Engineer: What is the target?

Analyst: A DUF1491 domain-containing protein from Alphaproteobacteria, possibly a single domain of it. The site is mainly a helix near its N-terminus and the loop leading into it.

Engineer: The target sequence is MLHELKTEIWVGALIARAQIAGASAYVVKKGDLDVGSVIVKTASLNCPAELLVPSRNMSGDVIFVRFEPNQRLDGSVERSREFAIDQYIQKRIAQDRDLWVVEIEDKHGRNFLIEPVE

The starting 65-residue minibinder is HMKRIRFYLIVLAAFAERAEIQFENIEAAGGGASKQQYRDFAEPVRLFNRAAEQFRDYLEEIANQ

Predicted structure:
Amino acid sequence: MLHELKTEIWVGALIARAQIAGASAYVVKKGDLDVGSVIVKTASLNCPAELLVPSRNMSGDVIFVRFEPNQRLDGSVERSREFAIDQYIQKRIAQDRDLWVVEIEDKHGRNFLIEPVE
Amino acid sequence: HMKRIRFYLIVLAAFAERAEIQFENIEAAGGGASKQQYRDFAEPVRLFNRAAEQFRDYLEEIANQ
Repeated sequence: MLHELKTEIWVGALIARAQIAGASAYVVKKGDLDVGSVIVKTASLNCPAELLVPSRNMSGDVIFVRFEPNQRLDGSVERSREFAIDQYIQKRIAQDRDLWVVEIEDKHGRNFLIEPVE
Repeated sequence: HMKRIRFYLIVLAAFAERAEIQFENIEAAGGGASKQQYRDFAEPVRLFNRAAEQFRDYLEEIANQ
């Protein structure tokens, strides 16, 4: 669990922080209310798309890391960054019914996470 | 304890502020607010309550150690 919060609460707080700052934020896919994992997509007209995925640092603290779509295992050229991110999101949705997907649209590309992003 | 207490306070404050914004939207509608607008207003209040309950439970755990 993210900081021991039920997932619905954690997601709601993230969305609230984004909306307070004037960004658009919404749930693309609702997962398990209590223990679901969360991935966060950011996109805007002025900033490249990013996908933020939860992880843990060496101390065991929750962090987020950026998904890197340009390093494909099969060697193929990616059509675009956002397309690759969206394909990965769809695969994760198919693999994990408890997954939440949140999308944030901010003109400055902010993600509004309070956890470190590495 | 202190890092997690601070985190709960940040969460509660965000929901309270979001609820104020939703109320302003209802006031701006001048009596014409929709059922969906009231549901949108109720959502941050519901999440505030859930967060407050979890926070209270955590504080009780600390007090009982």

How does it sit, and how certain is that?

Analyst: Binder helices 1 and 2 both meet the site. All structures and outcomes here are computed, so real binding may differ. Each design is compared with the baseline, the best so far.

Engineer: What do Arg18Ala, Leu47Val and Arg50Leu do to the binder?

Analyst: Predicted binding is far weaker. On helix 1, Arg18 hydrogen-bonds to target Gln19. On helix 2, Leu47 touches target Glu8, and Arg50 forms salt bridges with target Glu8 and Asp34. The variant cannot be placed reliably.

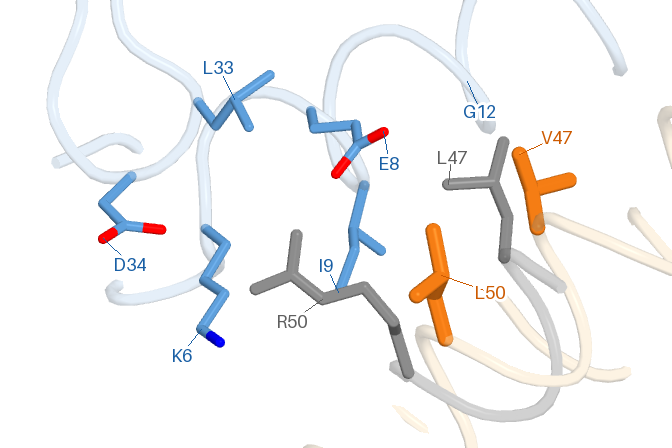
Arg50Leu and Leu47Val near target Glu8, Ile9 and Asp34, with old side chains gray, new ones orange and target residues blue. In every panel, a dashed line is a polar contact in that particular model; some don't hold up in repeat predictions, and the text doesn't count them.

Engineer: And Phe15Leu, Arg50Met and Gln54Glu?

Analyst: A predicted loss. Leu15 only grazes target Ile9, Gly12 and Ala13, which Phe15 covers. Met50 gives up the salt bridges but touches target Glu8 and Ile9. Glu54 loses glutamine's hydrogen bonds to the backbone of target Glu4 and Lys6.

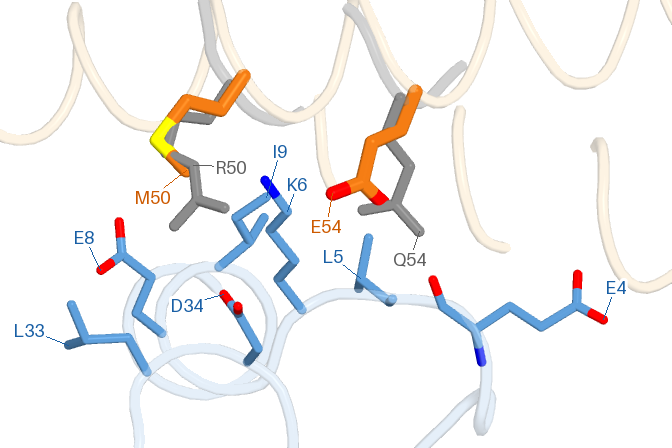
Arg50Met and Gln54Glu beside target Glu4, Lys6, Glu8 and Ile9.

Engineer: What about Leu47Val alone?

Analyst: It is strongly disfavored by the calculation, with no dependable pose. Valine is shorter and less suited to helices, so it may fail to reach target Glu8 as leucine does. This substitution could account for the first design's loss.

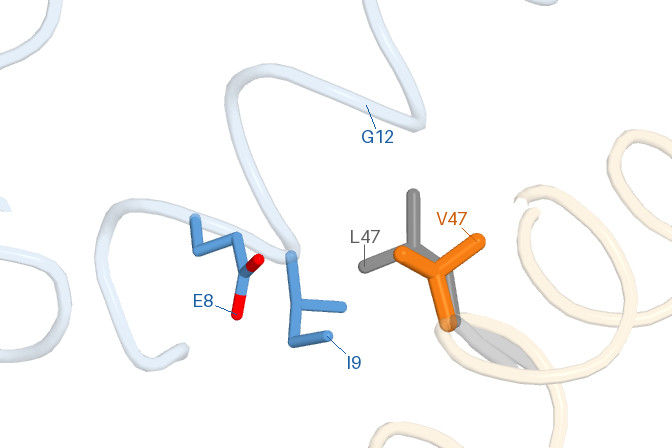
Leu47Val near target Glu8, Ile9 and Gly12.

Engineer: How does Phe7Ile fare on helix 1?

Analyst: This design is predicted to bind more tightly and becomes the baseline. Ile7 keeps target His3 and Ile114 but loses the ring's contacts with target Leu5 and Trp10. Fewer contacts don't explain a gain, though a compact hydrophobic side chain may fit better.

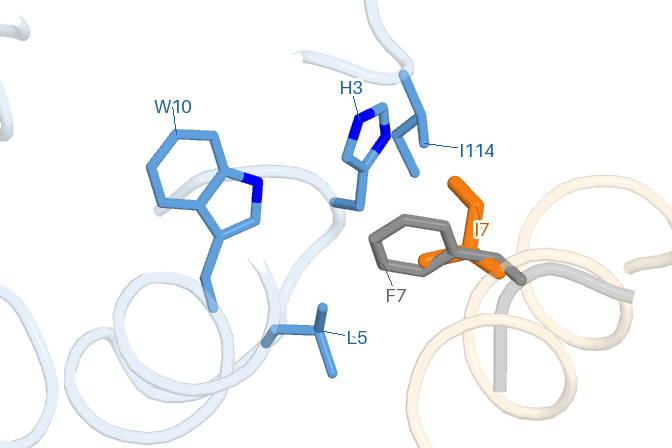
Phe7Ile among target His3, Leu5, Trp10 and Ile114.

Engineer: Now Ile7His, Arg46Asn and Arg50Trp?

Analyst: A large predicted loss, leaving the binder's position uncertain. Position 7 turns polar, and both arginines that pair with target Glu8 disappear. Any of these could matter.

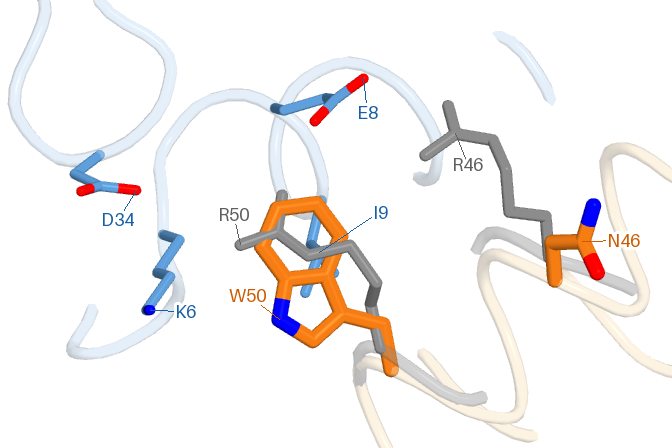
Arg50Trp and Arg46Asn near target Glu8 and Asp34.

Engineer: What of Ala14Gly, Glu17Asp and Arg46Glu?

Analyst: They are predicted to diminish binding sharply, and no reliable complex emerges. Glycine may loosen helix 1, aspartate shortens the side chain resting on target Ile20, and Glu46 would repel target Glu8.

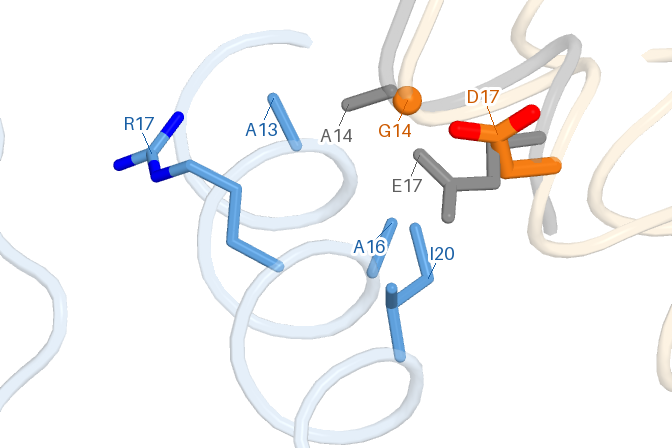
Ala14Gly and Glu17Asp facing target Ala16, Arg17 and Ile20.

Engineer: Suppose we combine Ile7Glu, Arg50Met and Gln54Glu.

Analyst: Predicted binding is much weaker. Glu7 trades hydrophobic contact for a position near target Glu115, a like charge. Met50 retains only target Ile9. Glu54 gains a salt bridge with target Lys6 but again loses the backbone hydrogen bonds.

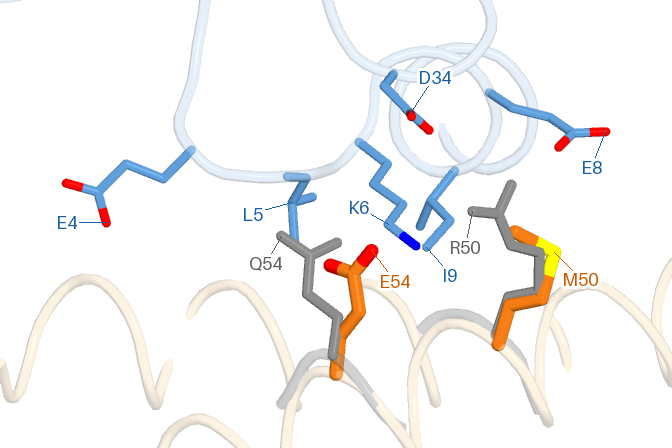
Gln54Glu and Arg50Met near target Glu4, Lys6 and Ile9.

Engineer: And Arg4His, Phe15Leu and Ala51Leu?

Analyst: The calculation heavily disfavors them and cannot settle the pose. Histidine may lose Arg4's contact with target Glu4, while leucine may crowd target Ile9, which Ala51 just brushes. Phe15Leu's share is unclear.

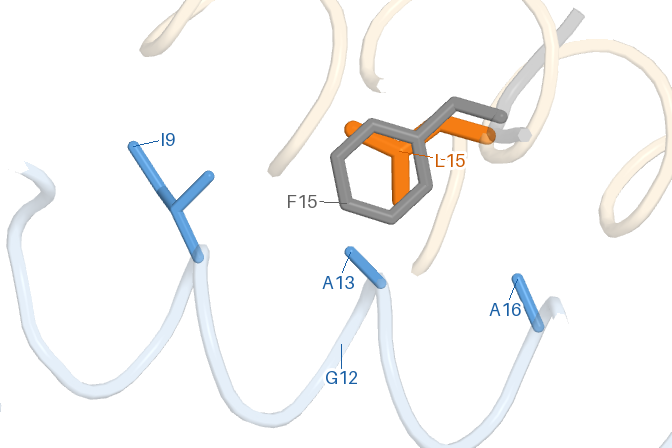
Phe15Leu over target Ile9, Gly12, Ala13 and Ala16.

Engineer: What does Arg50Gln do by itself?

Analyst: Predicted binding is essentially unchanged, so the baseline stays. Gln50 still touches target Ile9 without bridging to target Glu8 and Asp34. Those bridges appear dispensable, perhaps because arginine also sits near the positive target Lys6.

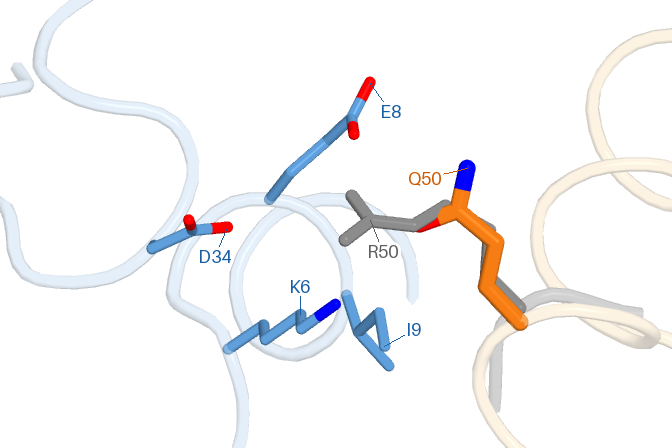
Arg50Gln among target Lys6, Glu8, Ile9 and Asp34.

Engineer: How about Ile7Val, Ala14Ser and Gln54Ala?

Analyst: This design is predicted to bind far more weakly. Val7 keeps target Ile114 but loses His3, and Ser14 remains marginal. Ala54 has no lasting contact, giving up both the backbone hydrogen bonds and target Leu5.

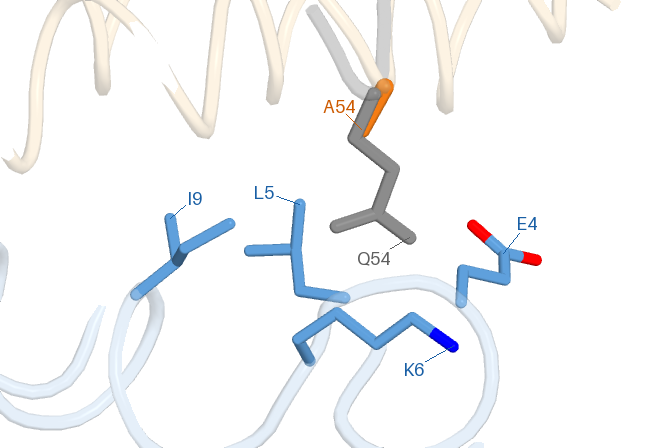
Gln54Ala beside target Glu4, Leu5 and Lys6.

Engineer: What happens with Phe15Leu, Arg18Leu and Arg46Lys?

Analyst: The prediction hardly moves, and none is kept. Leu15 makes lighter contact than phenylalanine, Leu18 keeps target Ala16 but loses Gln19, and Lys46 preserves the salt bridge with target Glu8. Either positive side chain seems workable there.

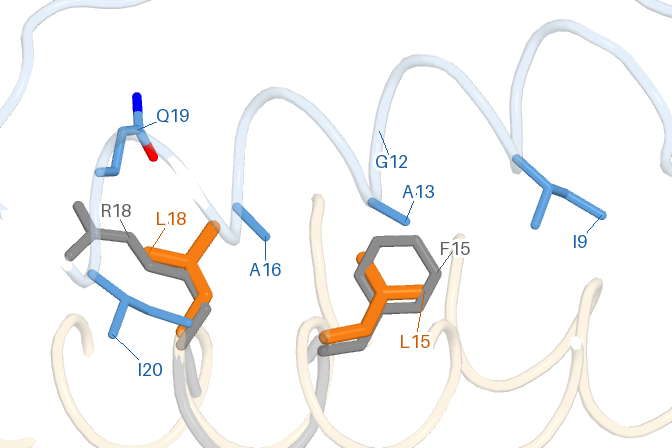
Phe15Leu and Arg18Leu along target Ala13, Ala16 and Gln19.

Engineer: And Ala14Leu, Phe15Ala and Leu47Lys?

Analyst: Predicted binding is far weaker, with no trustworthy placement. Leu14 adds bulk close to the target helix, Ala15 strips away cover from it, and Lys47 puts a charge where leucine meets target Glu8. Their effects can't be separated.

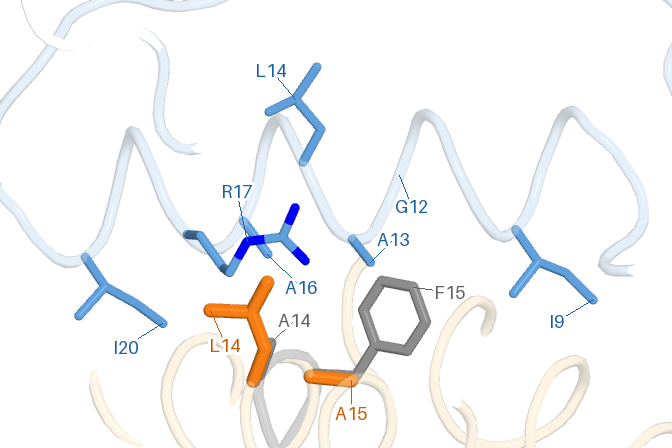
Phe15Ala and Ala14Leu near target Ala13 and Ala16, with the variant overlaid on the baseline's pose.

Engineer: What about Val11Asp, Phe15Ile and Ile21Met?

Analyst: A steep predicted loss, and the pose is unresolved. Val11 rests on target Ala13, where aspartate would probably bury a charge. The other substitutions reshape hydrophobic contacts with the same helix, including target Ile20.

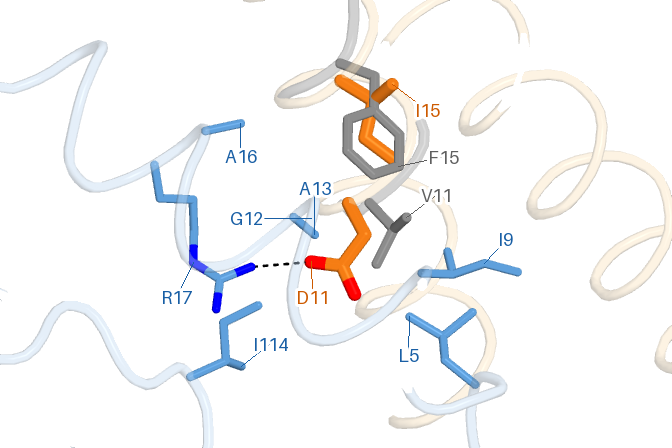
Phe15Ile and Val11Asp near target Ile9, Ala13 and Ala16.

Engineer: Take Phe15Leu, Arg18Leu and Arg50Met together.

Analyst: They are predicted to boost binding, and all three enter the baseline. Leu15 meets target Ala13 and Leu18 meets target Ala16. Met50 lies against target Glu8 and Ile9, with no positive charge beside target Lys6, and binder Ile10 now reaches target Ile114. The same leucines with Arg46Lys change little, so methionine, or keeping Arg46, plausibly matters.

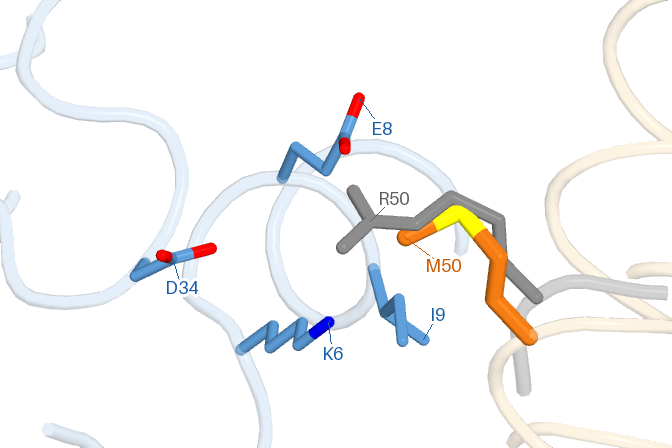
Arg50Met among target Lys6, Glu8, Ile9 and Asp34.

Engineer: How do Arg4His, Ile10Glu and Ala51Tyr fare?

Analyst: They are strongly disfavored by the calculation, which finds no convincing arrangement. Arg4's salt bridge with target Glu4 and Ile10's contact with target Ile114 are at stake. Tyrosine may be too bulky where Ala51 now touches target Ile9.

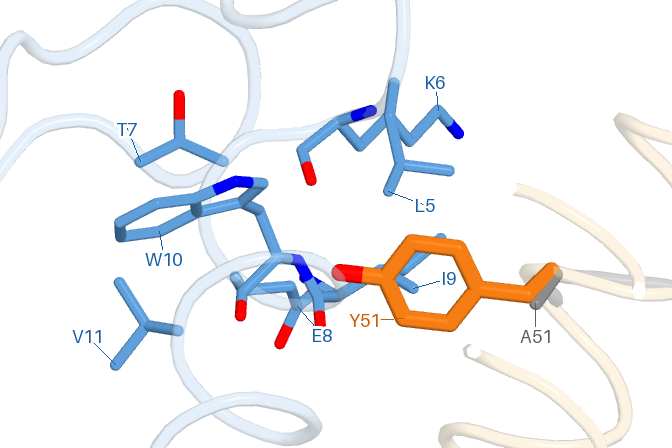
Ala51Tyr near target Leu5, Lys6 and Ile9, with the variant overlaid on the baseline's pose.

Engineer: And Ile7Asn, Leu47Asn and Met50Tyr?

Analyst: Predicted binding is much weaker, and the docking is uncertain. Two hydrophobic contacts turn polar, while a rigid ring replaces flexible methionine. Since Leu47 and Met50 both cover target Glu8 and Ile9, that patch probably suffers.

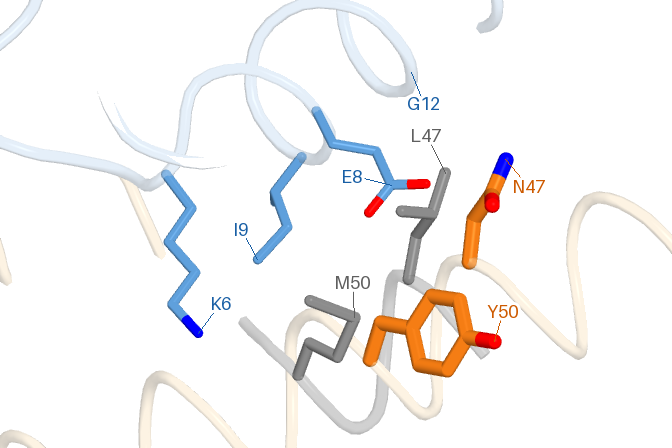
Met50Tyr and Leu47Asn beside target Glu8 and Ile9.

Engineer: What of Ile10Asp, Arg39Glu and Val45Thr?

Analyst: A predicted gain, and all three join the baseline. Asp10 only skims target Ile114, which isoleucine touches properly. Positions 39 and 45, on helix 2, make no lasting target contact before or after. The contacts don't explain this result.

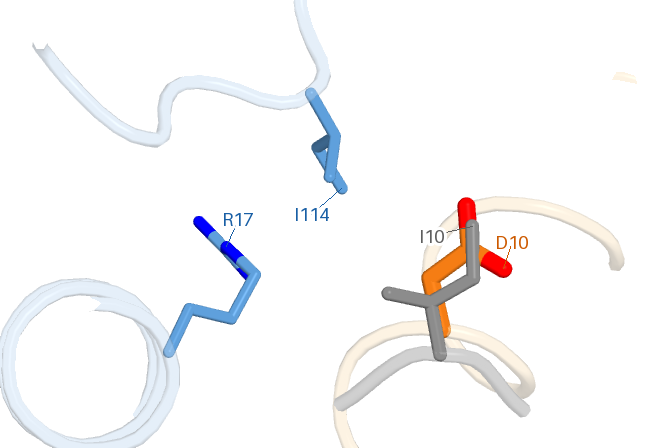
Ile10Asp near target Arg17 and Ile114.

Engineer: And Ile7Trp, Tyr8Phe and Leu15Gly?

Analyst: This design is predicted to bind much more weakly. Trp7 reaches target Leu5, Ala13 and Ile114 but loses His3, while Phe8 keeps target Leu5. Gly15 loses target Ala13 and may destabilize helix 1. Binder Lys3 also loses its salt bridge with target Asp61, and binder Leu47 shifts off target Glu8.

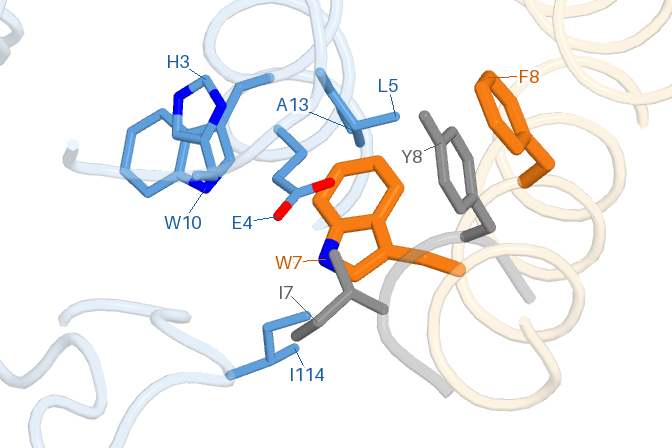
Ile7Trp and Tyr8Phe near target His3, Leu5, Ala13 and Ile114.

Engineer: Which design is best overall?

Analyst: The one carrying Phe7Ile, Ile10Asp, Phe15Leu, Arg18Leu, Arg39Glu, Val45Thr and Arg50Met. Its predicted binding is far stronger than the start's, with a confidently modelled interface.

Its sequence is HMKRIRIYLDVLAALAELAEIQFENIEAAGGGASKQQYEDFAEPTRLFNMAAEQFRDYLEEIANQ

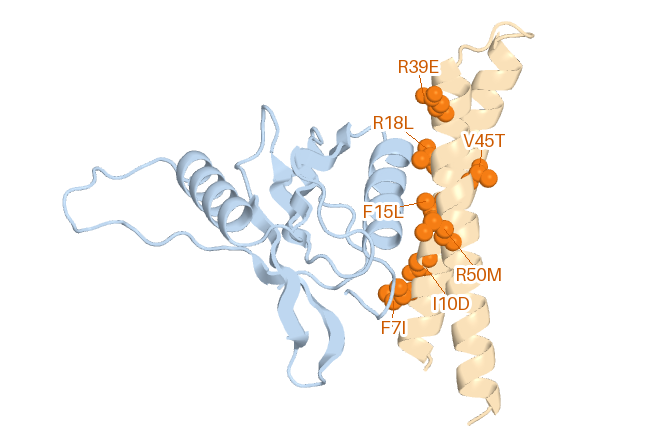
The final complex, with the target pale blue, the binder pale orange and side chains that differ from the start as orange spheres.

Engineer: So what does this target want from a binder?

Analyst: The predictions favor mid-sized hydrophobic side chains. On binder helix 1, Ile7 meets target His3 and Ile114, Val11 and Leu15 cover target Ala13, and Leu18 covers target Ala16. On helix 2, Leu47, Met50 and small Ala51 surround target Ile9. Single substitutions support isoleucine over phenylalanine at 7 and leucine over valine at 47, and show no need for a charge at 50.

Polar contacts complete the modelled interface: binder Lys3 pairs with target Asp61, a positive residue at binder 46 pairs with target Glu8, and binder Gln54 hydrogen-bonds to the target loop's backbone.

The calculation disfavors designs with polar residues at binder 7, 11 or 47, glycine at 14 or 15, bulk at 51, or Gln54 replaced. Those warnings are tentative, because each comes from combined substitutions.